# Tuning a minibinder against a deaminase domain

The target is a CMP/dCMP-type deaminase domain-containing protein from the 50 kb inversion clade, and the sequence here may cover just one of its domains.

Target sequence: MKTVMEEINVIKAKDGTVAVASAFAGHKEAIKDRDHKFLRKAIEEAYKGVECEDGGPFGAIIVCNDEIVAASHNMVLRNTDPTAHAEVTVIREACRKLKQIELSECEIYASCEPCPMCFGAIHLSRVKVRSKIWAL

Starting minibinder, 69 residues: QNYSNEELEKMLIEVAEELKEKVKSGEMSPLEAVREFRKYTYIFLEKGLDIETAIRIQIAFLKYPFPFQ

Computed backbone of the complex, before any changes:
């Protein structure tokens, strides 16, 4: 029986000359594209954390003025620290980089629902939770 | 060939299941499976898979308890 991966590989070889740019151009809307772009970056951090064995597959980024100020992932294993969740780590990094203890003009994007500890860190830092795709 | 979003979603989920089986059988390491899944996700995004759907599937795949060393 032909597997889905085998079917996809055939499609990939066949699509070597397919002009897919026009299809993608029709799906890009400014607001939705912005939130999805940053969510994808948070997910990429989760992949990175697992790949380099820093911790569990959880990523987060902080965006200020449409720029990513910090991007981090779970560091529980690397730091031997059960509180080194992606959200706590990225908040600390953003505050360090900006030399601020409040992030009220910033947004946080996380790949998974924050635990109670991480929601506490989000509250204390005043960073805005921008997208809750994990709540959908 | 054009695929509907529903078809692409089903296919990407099946890729995830196939990668999990390859890890269970020893054919593929957990790290390799994670790397491969990211590649397939980009292919499906280029073919028109809805990005919110792709994000949801990626999150579910990354939660799978692979036997990492």
């Amino acid at each position: 029986m032909k597997t889905v991966m085998e079917e996809i590989n055939v499609i990939k070889a066949k699509d070597g000359t397919v002009a897919v740019a026009s299809a993608f151009a029709g799906h890009k809307e400014a607001i939705k594209d912005r939130d999805h772009k940053f969510l994808r970056k948070a997910i990429e951090e989760a992949y990175k954390g697992v790949e380099c064995e820093d911790g569990g597959p959880f990523g987060a980024i902080i965006v200020c003025n449409d720029e990513i100020v910090a991007a981090s992932h779970n560091m529980v294993l690397r730091n031997t620290d059960p509180t080194a969740h992606a959200e706590v780590t990225v908040i600390r990094e953003a505050c360090r980089k900006l030399k601020q203890i409040e992030l009220s003009e910033c947004e946080i994007y996380a790949s998974c629902e924050p635990c109670p500890m991480c929601f506490g860190a989000i509250h204390l830092s005043r960073v805005k939770v921008r997208s809750k795709i994990w709540a959908l | 060939q054009n695929y509907s979003n529903e078809e692409l979603e089903k296919m990407l989920i099946e890729v995830a299941e196939e990668l999990k089986e390859k890890v269970k059988s020893g054919e593929m390491s957990p790290l390799e499976a994670v790397r491969e899944f990211r590649k397939y996700t980009y292919i499906f995004l280029e073919k028109g898979l809805d990005i919110e759907t792709a994000i949801r599937i990626q999150i579910a795949f990354l939660k799978y308890p692979f036997p990492f060393q």

The site considered here runs along a target helix from K32 to E51, with nearby residues including P57, I133 and W134. Below, residues belong to the binder unless marked as the target's.

All structures and binding outcomes are computational estimates, and none has been measured. Each variant is made from the best design so far, the incumbent, and compared with it. The first incumbent is the starting design, which has no reliable placement on the target.

## 1. M11Y

I'd call M11Y neutral for predicted binding. An aromatic ring replaces a flexible side chain in helix 1, but neither version docks convincingly, so there are no trustworthy contacts to compare. The incumbent stays.

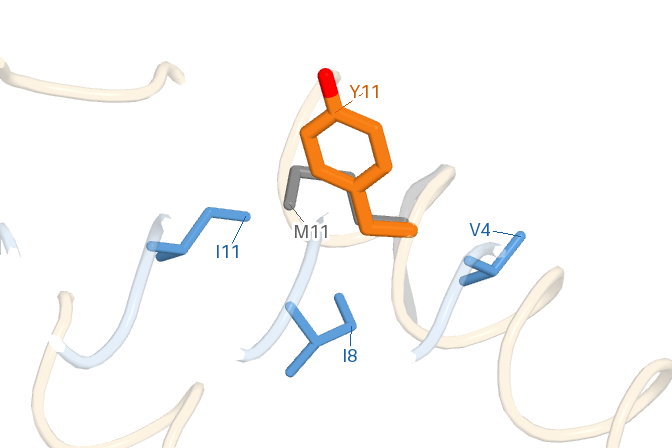
M11Y is shown with the old side chain in gray, the new one in orange, and target V4, I8 and I11 in blue. Dashes in these pictures mark polar contacts in a single prediction; the description keeps to bonds found in a majority of the models.

## 2. Q1R

What Q1R does to predicted binding is essentially nothing. A positive side chain at the N-terminus leaves the binder's placement just as uncertain, and Q1 stays.

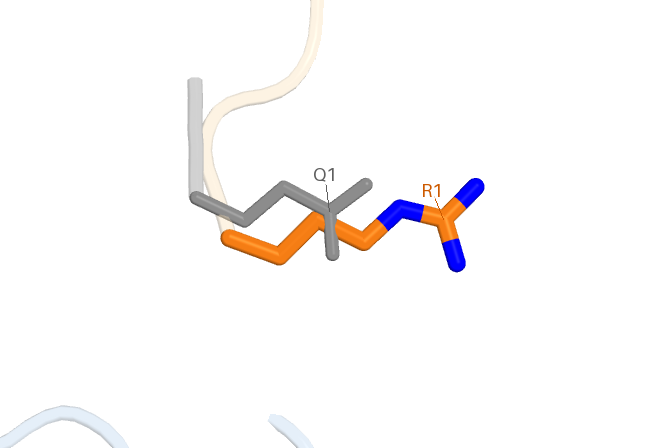
Q1R is shown with no target residue near enough to draw.

## 3. Y40M

The Y40M variant is expected to bind about as tightly as the incumbent. Trading a ring in helix 2 for a flexible thioether does not settle the docking, and the substitution is dropped.

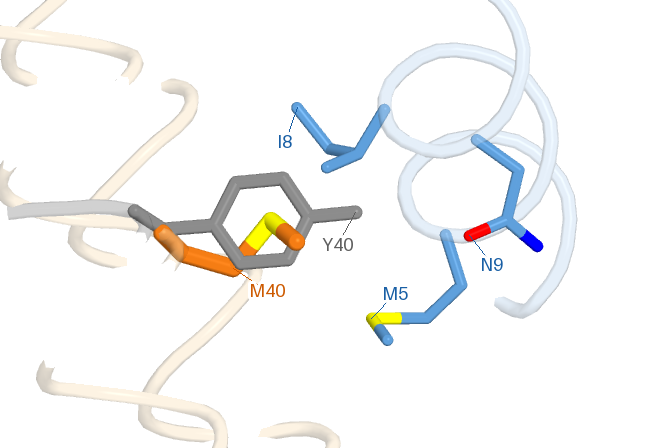
Y40M is shown with target M5, I8 and N9.

## 4. E46M

I'd call E46M a loser for predicted binding. It removes a negative charge from helix 2, but without a dependable pose for either design, contacts cannot explain the decline. E46 stays.

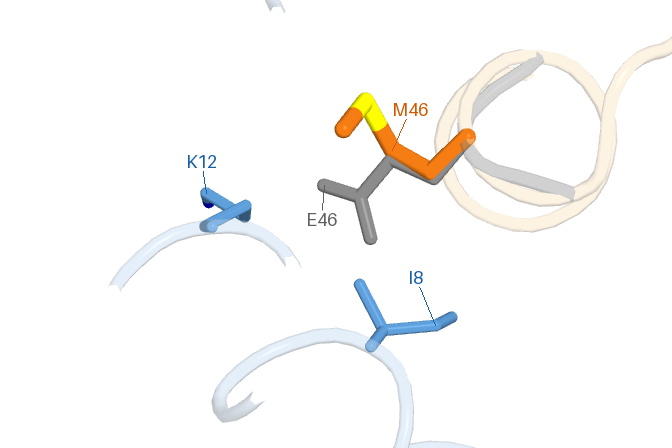
E46M is shown with target I8 and K12, the old binder overlaid on the new pose.

## 5. Y3W, V15L, L19V and Q58Y

Together, Y3W, V15L, L19V and Q58Y reduce predicted binding. They enlarge a loop aromatic, reshuffle aliphatic bulk in helix 1 and add a ring to helix 3. Placement remains unresolved, and no single substitution can be blamed. The starting design is still the incumbent.

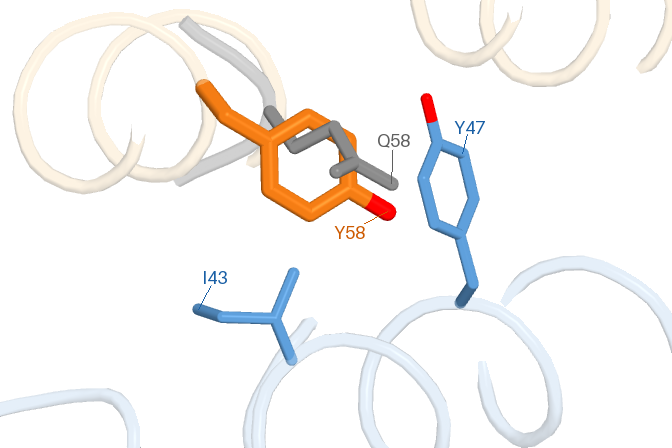
Q58Y is shown with target I43 and Y47.

## 6. I51E

The I51E variant is predicted to bind far more tightly than the incumbent. The binder now takes a credible pose, in which the new glutamate on helix 3 forms a salt bridge with target R40.

Isoleucine cannot pair with arginine's positive charge, whereas a carboxylate offers both an opposite charge and hydrogen-bond acceptors. That pairing plausibly helps select one orientation. I51E is carried forward.

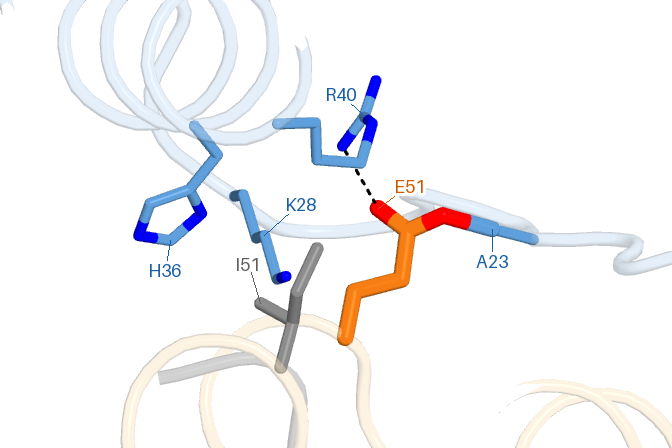
I51E is shown with target A23, K28, H36 and R40.

## 7. Q58E

I'd call Q58E a winner for predicted binding, by a wide margin. Two turns along helix 3 from E51, the glutamine rests against target I43 and Y47 and hydrogen-bonds to that tyrosine. Glutamate keeps the hydrogen bond and the contact with target I43 while adding a salt bridge to target R40. Elsewhere, R35 stops packing against target E51.

Because glutamine and glutamate are nearly the same shape, charge is the likely source of the gain. Q58E joins I51E in the incumbent.

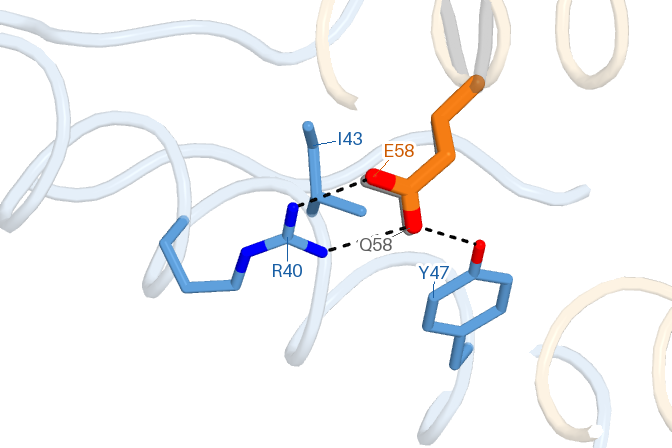
Q58E is shown with target R40, I43 and Y47, the old binder overlaid on the new pose.

## 8. L31E, R38K, A60S and F68H

What L31E, R38K, A60S and F68H do to predicted binding is improve it. On helix 2, residue 31 touches target V50 before and after. Residue 38 stays against target Y47, but its salt bridge moves from target E44 to target E51. The pose shifts, and R35 loses its own bridge to target E51. Positions 60 and 68 make no lasting target contact in either design.

The rearranged charge pairing may help, but the credit belongs to the group. All four substitutions are carried forward.

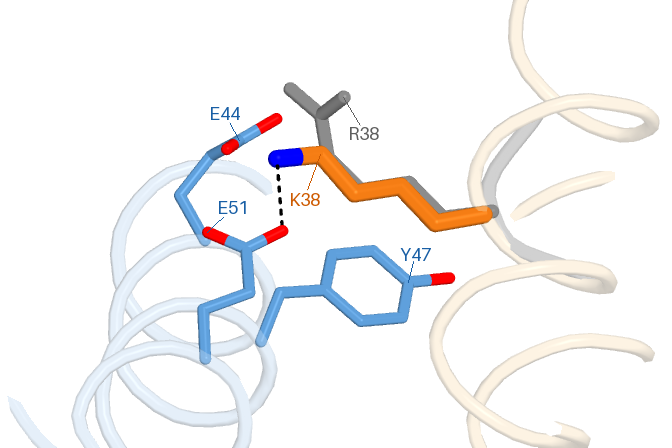
R38K is shown with target E44, Y47 and E51.

## 9. L62M

The L62M variant is modelled as binding about as tightly as the incumbent. Leucine on helix 3 lies against target Y47 and P57, and methionine also reaches target A46. As the pose shifts, F66 meets target G56 and P57, while E58 trades packing on target I43 for target Y47. Extra contacts need not mean a better interface, and L62 stays.

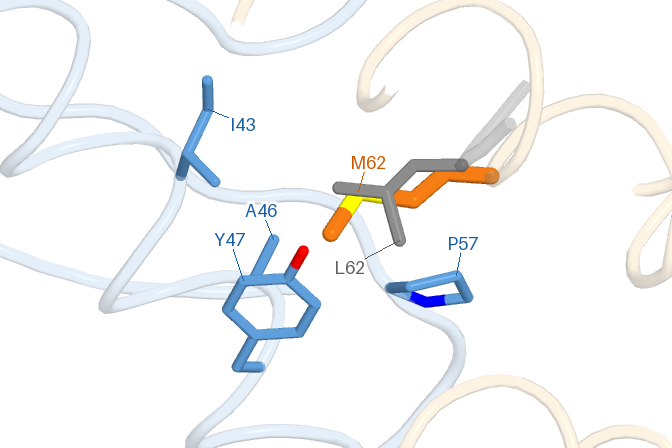
L62M is shown with target I43, A46, Y47 and P57.

## 10. K38N, E51L, E52V and I55V

I'd call the combination of K38N, E51L, E52V and I55V a heavy loser for predicted binding. It removes the charges that pair K38 with target E51, binder E51 with target R40, and E52 with target K32. It also shortens I55, which nestles among target H36, L39 and I43.

The binder no longer docks reliably. Lost charge pairing is a reasonable explanation, though it cannot be separated from lost packing. The incumbent stays.

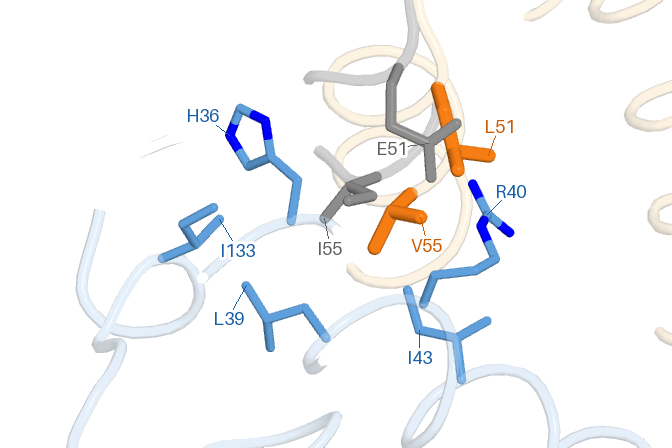
I55V and E51L are shown on the earlier design's pose with target H36, L39, R40, I43 and I133.

## 11. L45F

What L45F does to predicted binding is reduce it. The leucine on helix 2 only grazes target R40, and phenylalanine finds no stable partner. The pose shifts, bringing I59 against target I43 and F66 against target P57. These contacts do not readily explain the loss. L45 is retained.

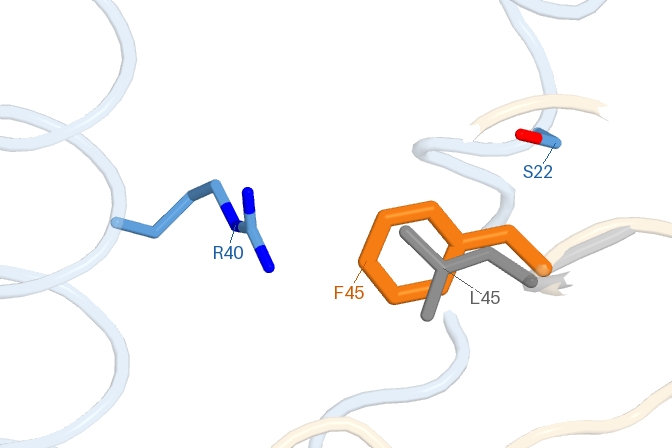
L45F is shown with target S22 and R40, the old binder overlaid on the new pose.

## 12. K24E

The K24E variant is expected to bind about as tightly as the incumbent. Neither side chain at this helix 1 position engages the target consistently, which suggests that added negative charge needs a partner to be useful. K24 stays.

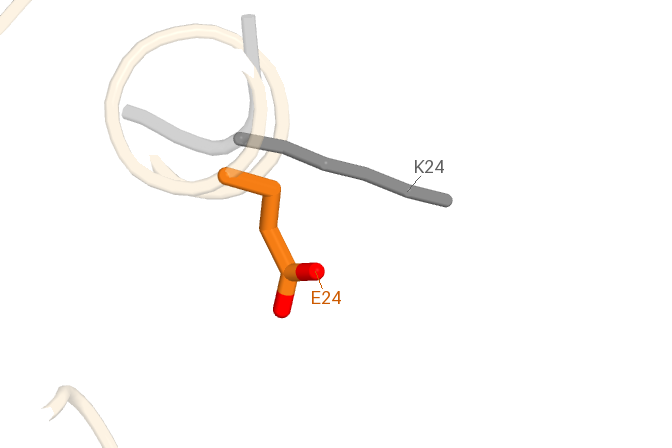
K24E is shown with no target residue near enough to draw.

## 13. E52D, A54F, L62H and Q69A

I'd call E52D, A54F, L62H and Q69A together a major loser for predicted binding. E52 pairs with target K32 and lies against target H36, but the shorter aspartate only brushes them. F54 presses on target R40, which alanine hardly reaches. H62 keeps leucine's packing partners and adds a hydrogen bond to target Y47. Residue 69, previously unengaged, meets target F58 and makes a backbone hydrogen bond to target H85.

In the shifted pose, Y42 and E58 gain packing on target Y47, and F66 on target P57. However, E58 loses its salt bridge to target R40, and Y42 its hydrogen bond to target E44. The polar losses may outweigh the gains, and the variant is discarded.

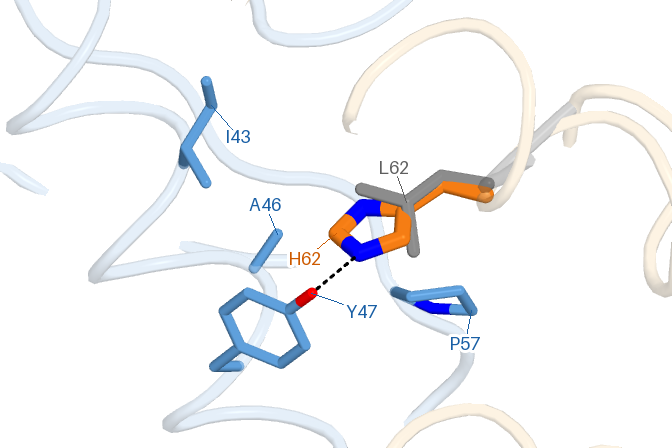
L62H is shown with target I43, A46, Y47 and P57, the old binder overlaid on the new pose.

## 14. E52D

On its own, E52D does essentially nothing to predicted binding. The pose shifts and the salt bridge to target K32 goes, but aspartate lies against target K32 and H36 and hydrogen-bonds to the histidine, perhaps in compensation. This substitution alone therefore does not account for variant 13. E52 stays.

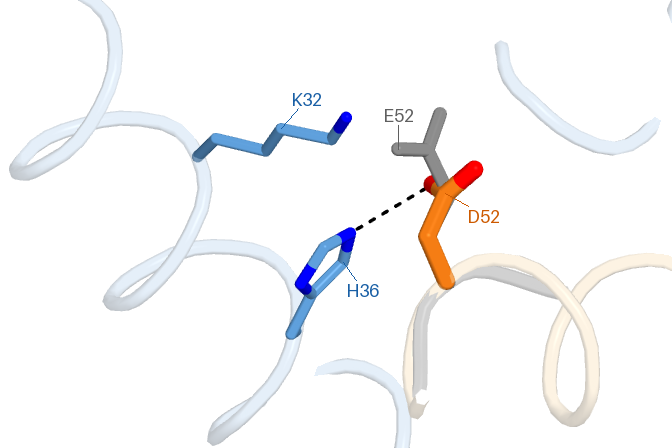
E52D is shown with target K32 and H36, the old binder overlaid on the new pose.

## 15. T41A

The T41A variant is predicted to bind about as tightly as the incumbent. Both threonine and alanine merely skim target Y47 from helix 2, so the hydroxyl seems to contribute little. I59 gains contact with target I43 without evident benefit, and T41 is retained.

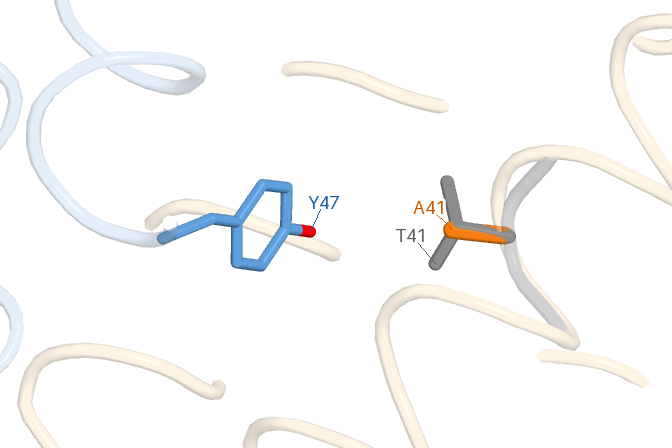
T41A is shown with target Y47, the old binder overlaid on the new pose.

## 16. K38R, T41G, E51I and E58Q

I'd call the set K38R, T41G, E51I and E58Q a loser for predicted binding, by a large margin. R38 remains against target Y47 but switches its salt bridge from target E51 back to target E44. G41 has no persistent target contact, and glycine can destabilize a helix. I59 exchanges target W134 for target I43.

I51 still touches target H36, and Q58 packs against target I43 and Y47 with its hydrogen bond intact, yet neither can form a salt bridge with target R40. Variants 6 and 7 make that the likeliest cause, although this group does not isolate it. The incumbent stays.

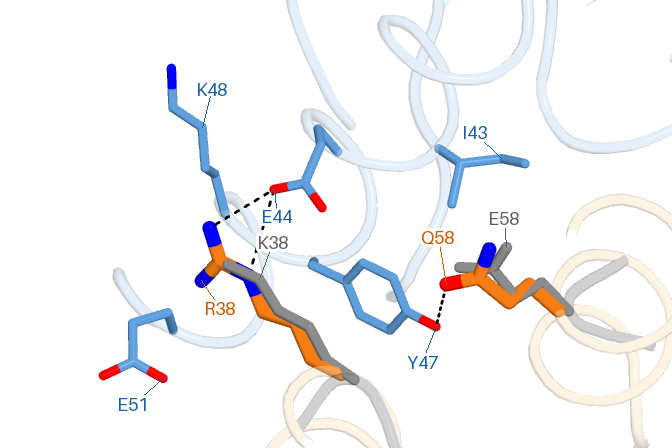
K38R and E58Q are shown with target I43, E44, Y47, K48 and E51, the old binder overlaid on the new pose.

## 17. L62H

What L62H alone does to predicted binding is essentially nothing. Histidine covers target Y47 and P57 as leucine does, and hydrogen-bonds to the tyrosine. R35 gains packing on target E51, and E58 on target Y47. The cost of taking a polar ring out of water may offset these additions. L62 stays.

Since E52D and L62H are each tolerated, the decline in variant 13 presumably comes from A54F, Q69A or the substitutions acting in combination.

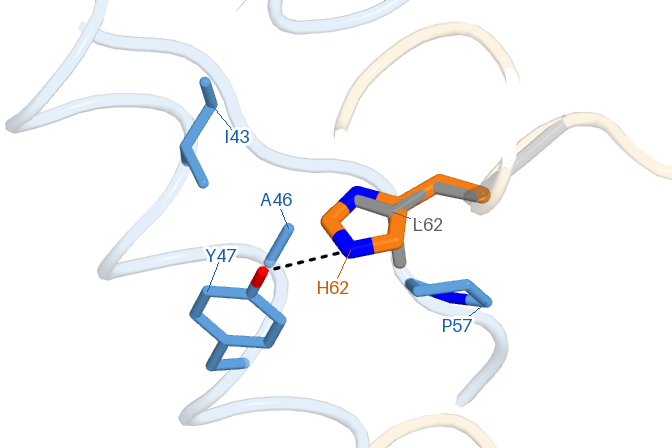
L62H is shown with target I43, A46, Y47 and P57, the old binder overlaid on the new pose.

## 18. V34I, K38Q, A54P and I55P

The variant with V34I, K38Q, A54P and I55P is predicted to bind far less tightly than the incumbent, and it has no dependable pose. V34I adds bulk where valine meets target Y47 and V50, and K38Q removes the charge that pairs with target E51.

The prolines fall within helix 3, where A54 sits near target R40 and I55 fits against target H36, L39 and I43. Proline lacks the backbone hydrogen-bond donor a helix needs, so distortion is a plausible cause, though it is not tested separately. The variant is discarded.

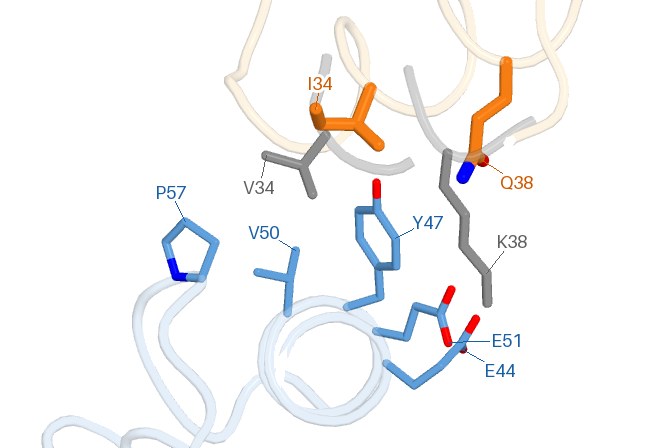
K38Q and V34I are shown on the earlier design's pose with target E44, Y47, V50, E51 and P57.

## The resulting design

The best design overall is variant 8, carrying L31E, R38K, I51E, Q58E, A60S and F68H. Its interface is confidently modelled, and its predicted binding is far better than that of the starting design.

Final sequence: QNYSNEELEKMLIEVAEELKEKVKSGEMSPEEAVREFKKYTYIFLEKGLDEETAIRIEISFLKYPFPHQ

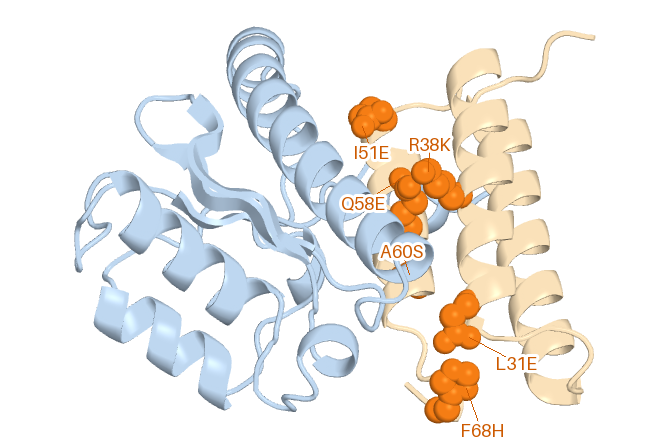
The final complex is shown with the target in pale blue, the binder in pale orange, and side chains that differ from the start as orange spheres.

## What this target wants from a binder

Above all, the predictions favor glutamates at binder positions 51 and 58, where they pair with target R40. Each brings a large predicted gain as a single substitution. Along the same helix, hydrophobic I55 meets target H36, L39 and I43, and I59 meets target I133 and W134, though neither is tested alone. Position 52 accepts either acidic residue beside target K32 and H36, while position 62 accepts leucine, methionine or histidine against target Y47 and P57.

On helix 2, the favored design places E31 and V34 against target V50, with V34 also on target Y47. A positive K38 lies against target Y47 and pairs with target E51, and Y42 hydrogen-bonds to target R40 and E44. These roles rest on modelled contacts and grouped substitutions, so they are less certain.

The predictions disfavor phenylalanine at position 45, along with combinations that strip away the interface's charge pairs, put a bulky ring at position 54 beside target R40, or introduce prolines into helix 3.